# Fitting a nanobody to an acidic and aromatic surface

How does a binder cover a surface where charged and oily side chains lie side by side? Burying hydrophobic groups is usually favourable, but taking water away from a carboxylate is costly. This site on a DUF2283 domain-containing protein from Methanohalophilus mixes both kinds of chemistry, mostly along its strands.

The target sequence is: MPQKVININSKSDYWDYDSLNDSFFVFSKGVQYKSSIEIDGVLLDVGMDNSIVGIEILDAAKRFGISKYDMKNLKQIKADIKVSEESINIKLLLEVSKRNHELPLKLSITGANEMKLPSTSSGTMAVAA

The starting nanobody, our initial running best, is: QWQLVESGGGLVQAGGSLRLSCTASGFSISNTRNGWYRQTAGNEREWVAFIYFGGATTYADSVKGRFTISRDNAKNTVYLQMNSLKPEDTAVYYCAARGFHSLTYSWGQGTPVTVSS

Predicted starting complex, target first:
Amino acid sequence: MPQKVININSKSDYWDYDSLNDSFFVFSKGVQYKSSIEIDGVLLDVGMDNSIVGIEILDAAKRFGISKYDMKNLKQIKADIKVSEESINIKLLLEVSKRNHELPLKLSITGANEMKLPSTSSGTMAVAA
Amino acid sequence: QWQLVESGGGLVQAGGSLRLSCTASGFSISNTRNGWYRQTAGNEREWVAFIYFGGATTYADSVKGRFTISRDNAKNTVYLQMNSLKPEDTAVYYCAARGFHSLTYSWGQGTPVTVSS
């Protein structure tokens, strides 16, 4: 069940929700930003060392079918990025609090590895609120 | 100091076009997210268009197909091309920028646009 899939590291990453433009951003610090890859309305931000330093979800509340208010009530984020020779797979789990219940929001997208990122670019991002 | 200066606003007839510019100083826009917002008196600031790291763009439904946001990194400038203007596009237009690690926007002082019928 979804609870066992969530492995949140409470101190390593940051998040922000911009309710004016409905964009959701999770990111890490310490590696300089280099470039971005867009896959189906999700941006993967790549650092100078080819690590993934950020994930942006465009039109996030609209995409998940929830209110912008609920998007601000984040409890946990886990992102799992798998890079293979031909493809990049992103699995994202957000848990938001709604009326004393946690609501899981899931996203799974796959795109071509057009920039030829190495498999070592695979990784995870996690935040606990 | 991060500074943003908008220009290109003015009076235009409905159906016309206008191009707004936003020139940055003190930082490079190539490493920022940039957007255009607008505001009428007595109302909250409304998002119009945004350009993200790497050049992906998003637009409010009310302007989609009529407005285009772009960047010119060599001139350190963000543009908003506004076509097929309507009286409801009348507002003060503000440029905004946000760095990759920043949680806050820097704002320009705004440029007024008036669309007459």

Numbering runs sequentially along each chain, without an antibody scheme. All structures and outcomes here are computed predictions, not laboratory measurements.

## Variant 1

Is the variant with Arg33Leu, Phe53Tyr and His101Gly predicted to bind the target worse? Yes, far worse.

In the starting binder, Arg33 in CDR1 forms a salt bridge with target Glu56. Phe53 in CDR2 rests against target Phe25, Tyr33 and Glu56, and His101 in CDR3 against target Lys29. The variant has no reliable bound arrangement. Leucine cannot replace the salt bridge, a plausible cause, though the swaps are not separated.

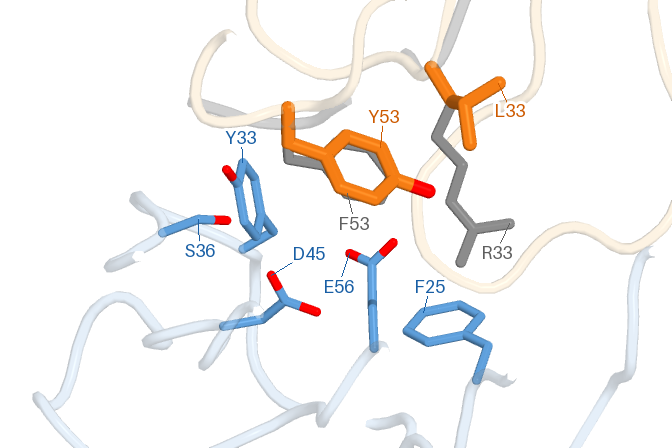
Phe53Tyr and Arg33Leu are shown with old side chains in gray, new ones in orange, and target residues including Phe25, Tyr33 and Glu56 in blue. Throughout, dashed lines are the polar contacts of just the one model drawn; the text follows the consensus of the predictions, so the two can differ.

## Variant 2

With Gly54Val and Leu103Lys, is the nanobody expected to bind less or more avidly than the running best? Much less avidly.

Binder Gly54 in CDR2 only grazes target Tyr33 and Ser36, while Leu103 in CDR3 lies against target Phe27. No dependable complex emerges after the swaps. Valine may restrict a backbone that needs glycine's freedom, or lysine's charge may suit the aromatic patch poorly.

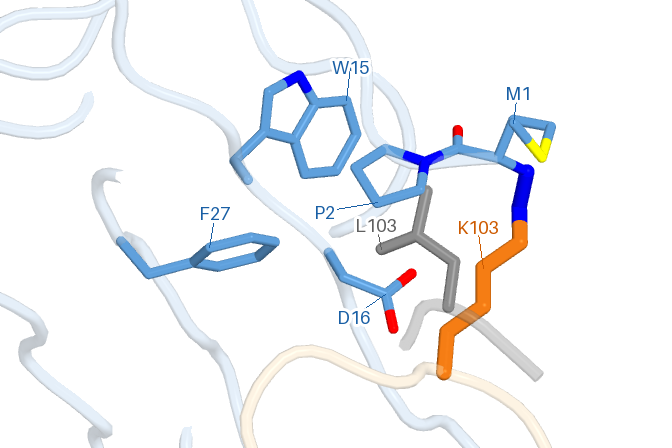
Leu103Lys is shown with target Trp15, Asp16 and Phe27.

## Variant 3

Are Arg33Asn, Tyr52Glu, Phe53Met and Arg98Ser together favourable or unfavourable for predicted binding? Strongly unfavourable.

The binder gives up the arginines that pair with target Glu56 and Asp16, the Phe53 ring, and the Tyr52 ring that covers target Ser23, Leu43 and Leu58. The variant cannot be placed with confidence. Removing positive charge while adding a carboxylate probably works against so acidic a site.

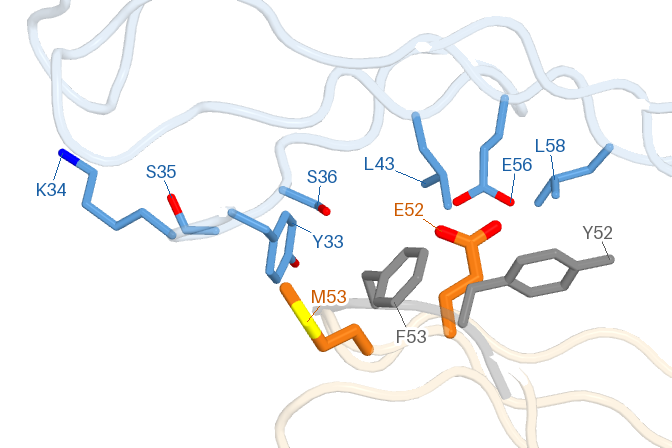
Tyr52Glu and Phe53Met are laid onto the earlier pose, with target Tyr33, Leu43, Glu56 and Leu58.

## Variant 4

Should you prioritize a binder with Phe53Ala, Thr58Ala, His101Tyr and Tyr105Lys? No, predicted binding falls.

Binder Ala53 keeps only target Tyr33 from the old ring's contacts, and Tyr101 merely brushes target Phe27 and Lys29. Binder Ala58 meets target Glu38, while Lys105 turns a hydrogen bond to target Asp18 into a salt bridge. The nanobody shifts and gains salt bridges elsewhere, but its framework Tyr37 and Trp47 leave target Leu20. The added charge pairs apparently fail to repay the lost packing.

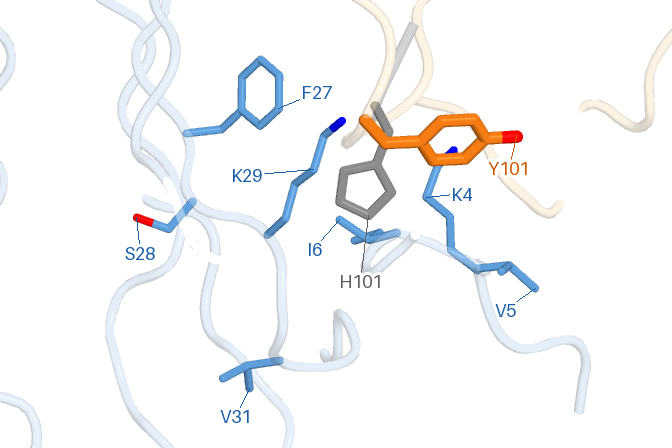
His101Tyr is shown with target Phe27, Ser28 and Lys29.

## Variant 5

Will Arg33Leu, Tyr52Phe, Phe53Tyr and Tyr105Phe make modelled binding worse? Yes, much worse.

The aromatic swaps look conservative, but binder Tyr105 loses its hydroxyl, the likely source of its hydrogen bond to target Asp18. The binder's Arg33, partner to target Glu56, also goes. No trustworthy pose remains, perhaps because both acids are left unpaired.

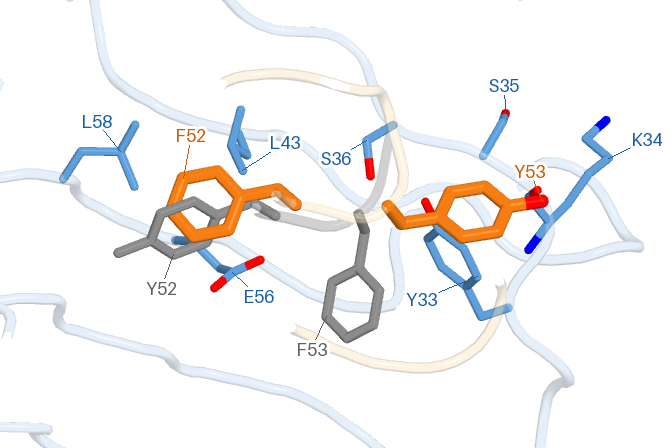
Phe53Tyr and Tyr52Phe are laid onto the earlier pose, with target Tyr33, Leu43 and Glu56.

## Variant 6

Do Ala56Leu, Phe100Tyr, His101Gly and Leu103Ala give less or more avid predicted binding? Less avid, so the starting design remains the running best.

Binder Leu56 settles against target Leu43. Binder Tyr100 keeps the old ring's contacts and adds hydrogen bonds to the backbone of target Val53 and Gly54. However, trimming binder positions 101 and 103 gives up packing on target Lys29 and Phe27, which may outweigh those gains.

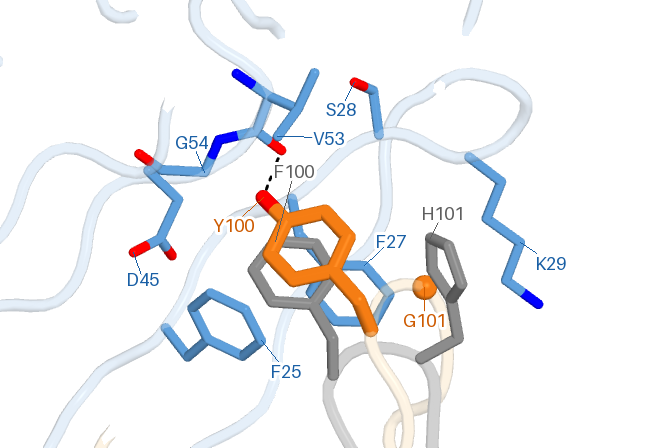
Phe100Tyr and His101Gly are shown with target Phe25, Phe27, Lys29 and Val53.

## Variant 7

Is the pairing of Tyr52His and Ala56Tyr favourable or unfavourable for computed binding? Favourable, and both swaps enter the running best.

Binder His52 still lies against target Leu43 and Leu58 and now hydrogen bonds to target Glu56. Binder Tyr56 covers target Glu38 and Leu43, which alanine scarcely reaches. In the framework, Tyr37 gains a hydrogen bond to target Asn21, and Trp107 meets target Leu20. Fuller packing and new polar contacts may both contribute.

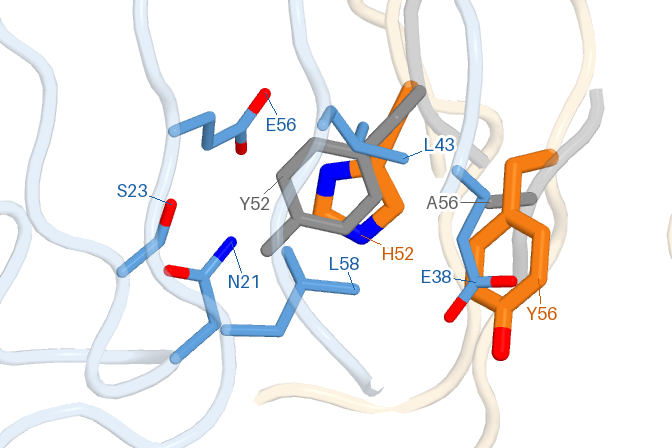
Tyr52His and Ala56Tyr are shown with target Glu38, Leu43, Glu56 and Leu58.

## Variant 8

Does a variant with Arg33Phe and Phe50Trp deserve priority? No, its expected binding drops sharply.

Phenylalanine cannot supply the salt bridge to target Glu56, and tryptophan adds bulk where binder Phe50 only skims target Asn21. With no credible complex to inspect, lost charge and crowding both remain possible causes.

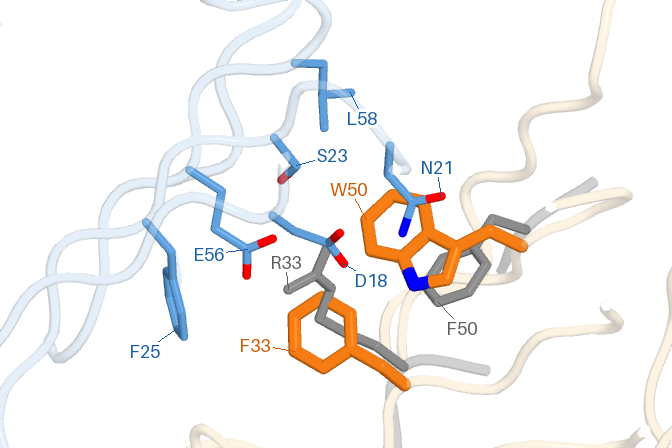
Arg33Phe and Phe50Trp are shown with target Asp18, Asn21 and Glu56.

## Variant 9

Is the Arg33Lys, Arg98Tyr and Phe100Tyr variant expected to bind worse? No, better, and it becomes the running best.

In a shifted pose, binder Lys33 pairs with target Asp18 as well as Glu56, and hydrogen bonds to target Ser23. Binder Tyr98 trades the salt bridge with target Asp16 for a hydrogen bond and leans on target Phe25. Binder Tyr100 moves from the patch around target Phe25 and Phe27 to target Tyr14 and Lys29. Lysine's compact charged tip may fit well between the acids, although no swap can take sole credit.

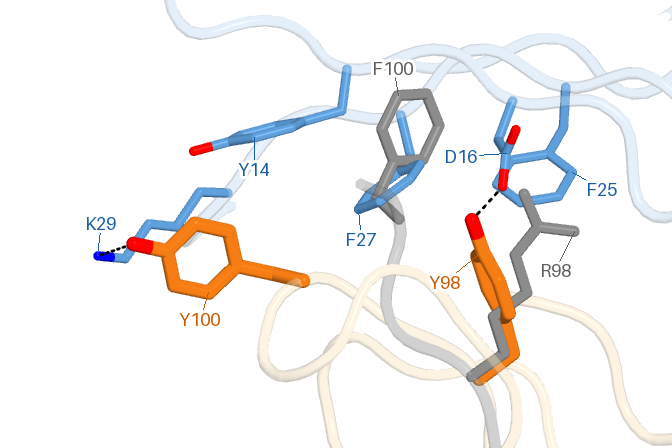
Phe100Tyr and Arg98Tyr are shown with target Tyr14, Asp16, Phe25 and Lys29, the old binder laid onto the new pose.

## Variant 10

Given Lys33Leu, Phe53Tyr, Tyr56Ile and Tyr98Arg, is modelled binding less or more avid than for the running best? Far less avid.

The pose moves, and binder Leu33 hardly reaches target Glu56, losing lysine's polar contacts. Binder Tyr53 exchanges target Phe27 for Asp45, Ile56 preserves packing on target Glu38 and Leu43, and Arg98 restores the salt bridge to target Asp16. Positive charge at binder position 98 seems a poor substitute for charge at 33.

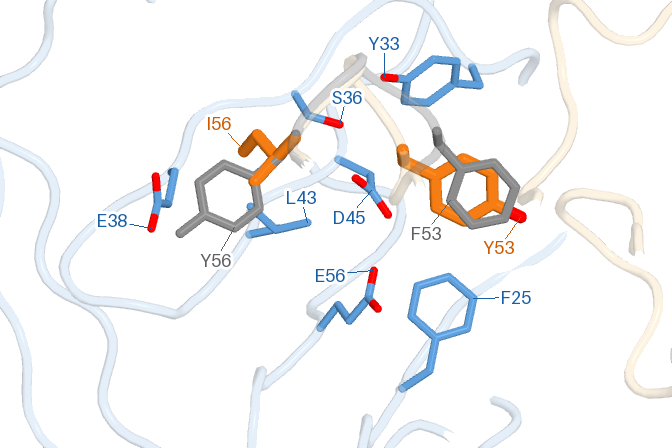
Phe53Tyr and Tyr56Ile are shown with target Tyr33, Glu38 and Leu43, the old binder laid onto the new pose.

## Variant 11

Would you call Lys33Asn with Tyr100Leu favourable or unfavourable for predicted binding? Very unfavourable.

Asparagine is polar but short and neutral, so it cannot reproduce the salt bridges to target Asp18 and Glu56. Leucine lacks the ring and hydroxyl of binder Tyr100, which contacts target Tyr14 and Lys29. Either loss could explain why no convincing pose appears.

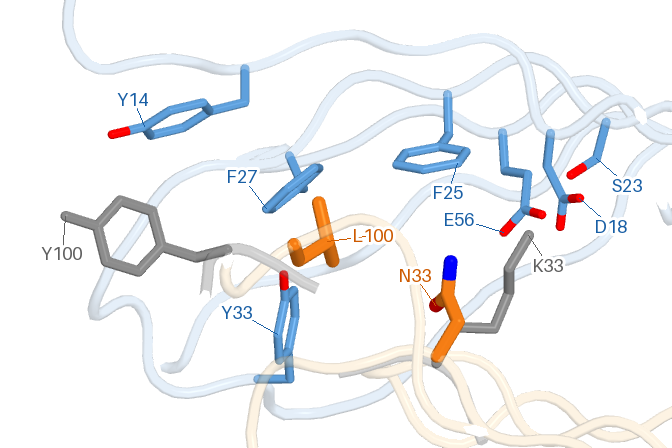
Tyr100Leu and Lys33Asn are laid onto the earlier pose, with target Tyr14, Asp18 and Glu56.

## Variant 12

Should Lys33Leu, Phe53Tyr, Tyr56Leu and Tyr98Arg move a binder up your queue? No, computed binding falls steeply.

This differs from variant 10 only at binder position 56, where leucine reaches target Leu58 as well as Glu38 and Leu43. In the shifted pose, binder Arg98 again pairs with target Asp16, but Tyr53 retains only target Tyr33, and binder Leu33 forms no salt bridges. The shared swaps are the likelier problem.

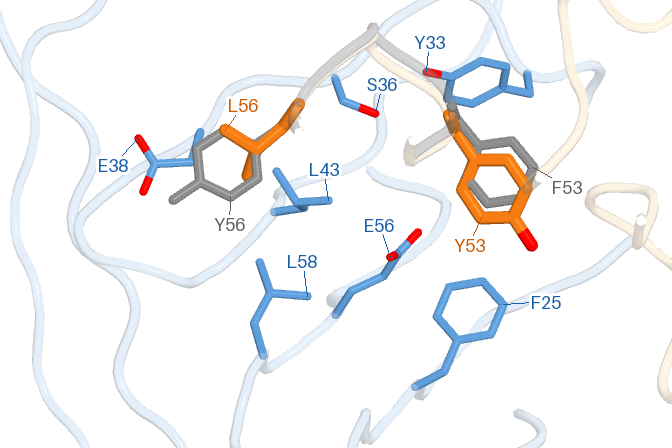
Phe53Tyr and Tyr56Leu are shown with target Tyr33, Leu43 and Leu58, the old binder laid onto the new pose.

## Variant 13

Are Phe50Ser and Gly54Leu going to weaken predicted binding? Yes, greatly.

In the running best, binder Phe50 rests on target Asn21, and the backbone of binder Gly54 hydrogen bonds to target Ser36. The variant finds no reliable placement. Serine offers less packing surface, and leucine may obstruct the close approach that glycine allows.

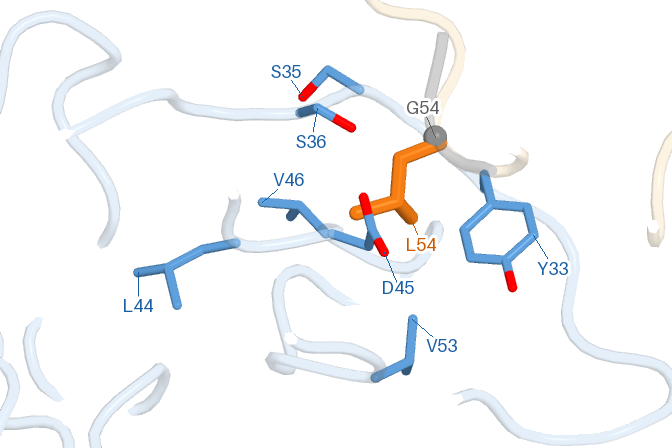
Gly54Leu is laid onto the earlier pose, with target Tyr33, Ser36 and Asp45.

## Variant 14

Is a variant with Phe50Thr, Phe53Met, Gly54Tyr and Tyr100Val predicted to bind less or more avidly? Much less avidly.

The binder repositions, and its Tyr54 lies against target Tyr33 and Asp45 in place of the backbone bond to Ser36. Binder Thr50 has no stable contact, Met53 keeps target Phe25 and Phe27 but loses Tyr33, and binder Val100 only grazes target Tyr14. The new ring apparently cannot offset such widespread losses.

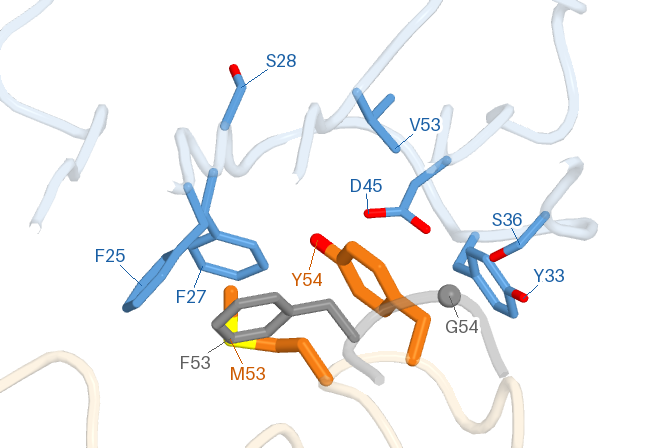
Gly54Tyr and Phe53Met are shown with target Phe25, Phe27, Tyr33 and Asp45.

## Variant 15

Taken together, are Gly54Gln, Thr58Ile and Tyr105Leu favourable or unfavourable for modelled binding? Highly unfavourable, leaving variant 9 as the running best.

Binder Thr58 has little contact to lose, but Tyr105 hydrogen bonds to target Asp18 and Asn21 and lies against target Leu20. Leucine's side chain cannot make those bonds, and glutamine may disturb the backbone contact with target Ser36. The variant's pose is too uncertain to confirm either idea.

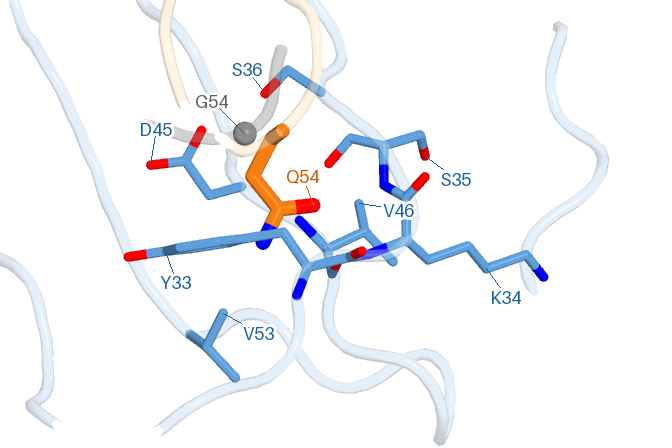
Gly54Gln is laid onto the earlier pose, with target Tyr33, Ser36 and Asp45.

## Variant 16

Should you prioritize the variant with Asn31Ile, Phe50Met, His52Tyr and Leu103Phe? Yes, predicted binding rises, and these swaps join the running best.

Where binder Leu103 meets only target Tyr14, Phe103 spreads across target Tyr14, Trp15, Asp16 and Phe25. Binder Tyr52 hydrogen bonds to target Asn21 instead of Glu56, and covers target Leu43, Glu56 and Leu58. Binder Met50 stays against target Asn21, while Ile31 gives up a hydrogen bond to the backbone of target Val31. Broader aromatic packing is a plausible benefit, but the pose also shifts and the swaps cannot be judged separately.

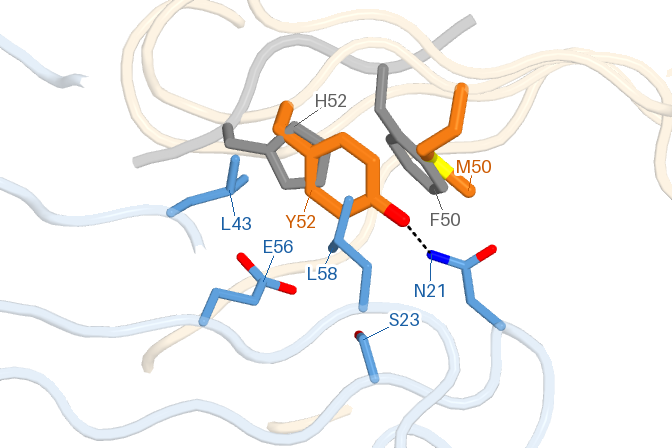
His52Tyr and Phe50Met are shown with target Asn21, Leu43, Glu56 and Leu58.

## What this target wants

Variant 16 is the best overall, building on variants 7 and 9, with binder position 52 back at tyrosine. Its interface is modelled confidently, and it is predicted to bind far better than the start.

Its sequence is: QWQLVESGGGLVQAGGSLRLSCTASGFSISITKNGWYRQTAGNEREWVAMIYFGGYTTYADSVKGRFTISRDNAKNTVYLQMNSLKPEDTAVYYCAAYGYHSFTYSWGQGTPVTVSS

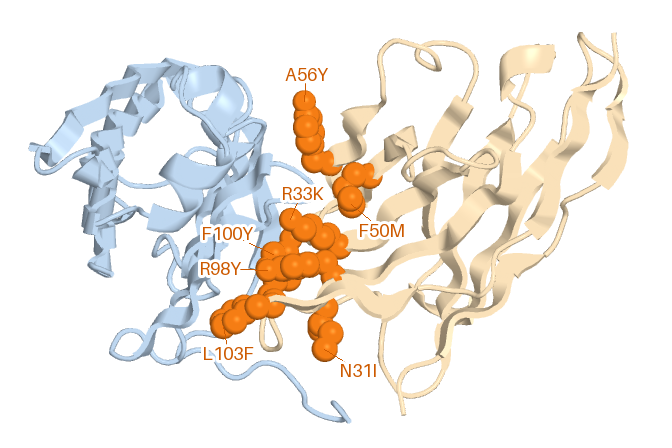
The final complex shows the target in pale blue and the binder in pale orange, with side chains that differ from the start as orange spheres.

The predictions favour a positive charge at binder position 33, here a lysine joining target Asp18, Glu56 and Ser23. Around it they favour tyrosines, which can both pack and hydrogen bond: in the final binder, Tyr52 bonds to target Asn21, Tyr98 to target Asp16, Tyr100 to target Glu56, and Tyr105 to target Asp18.

Other rings extend the interface. Binder Phe53 meets target Tyr33 and Asp45, Tyr56 covers the patch around target Leu43, and Phe103 lies along target Tyr14 to Asp16. Framework Tyr37 and Trp107 rest on target Leu20.

The predictions disfavour neutral residues at binder position 33 and any tested replacement of the binder's Phe53 or Gly54. Every such variant fares worse, although each carries other swaps too. On this evidence, keep the charge at 33 and the glycine at 54, and surround them with aromatic side chains that cover the hydrophobic patches while offering the acids hydrogen bonds.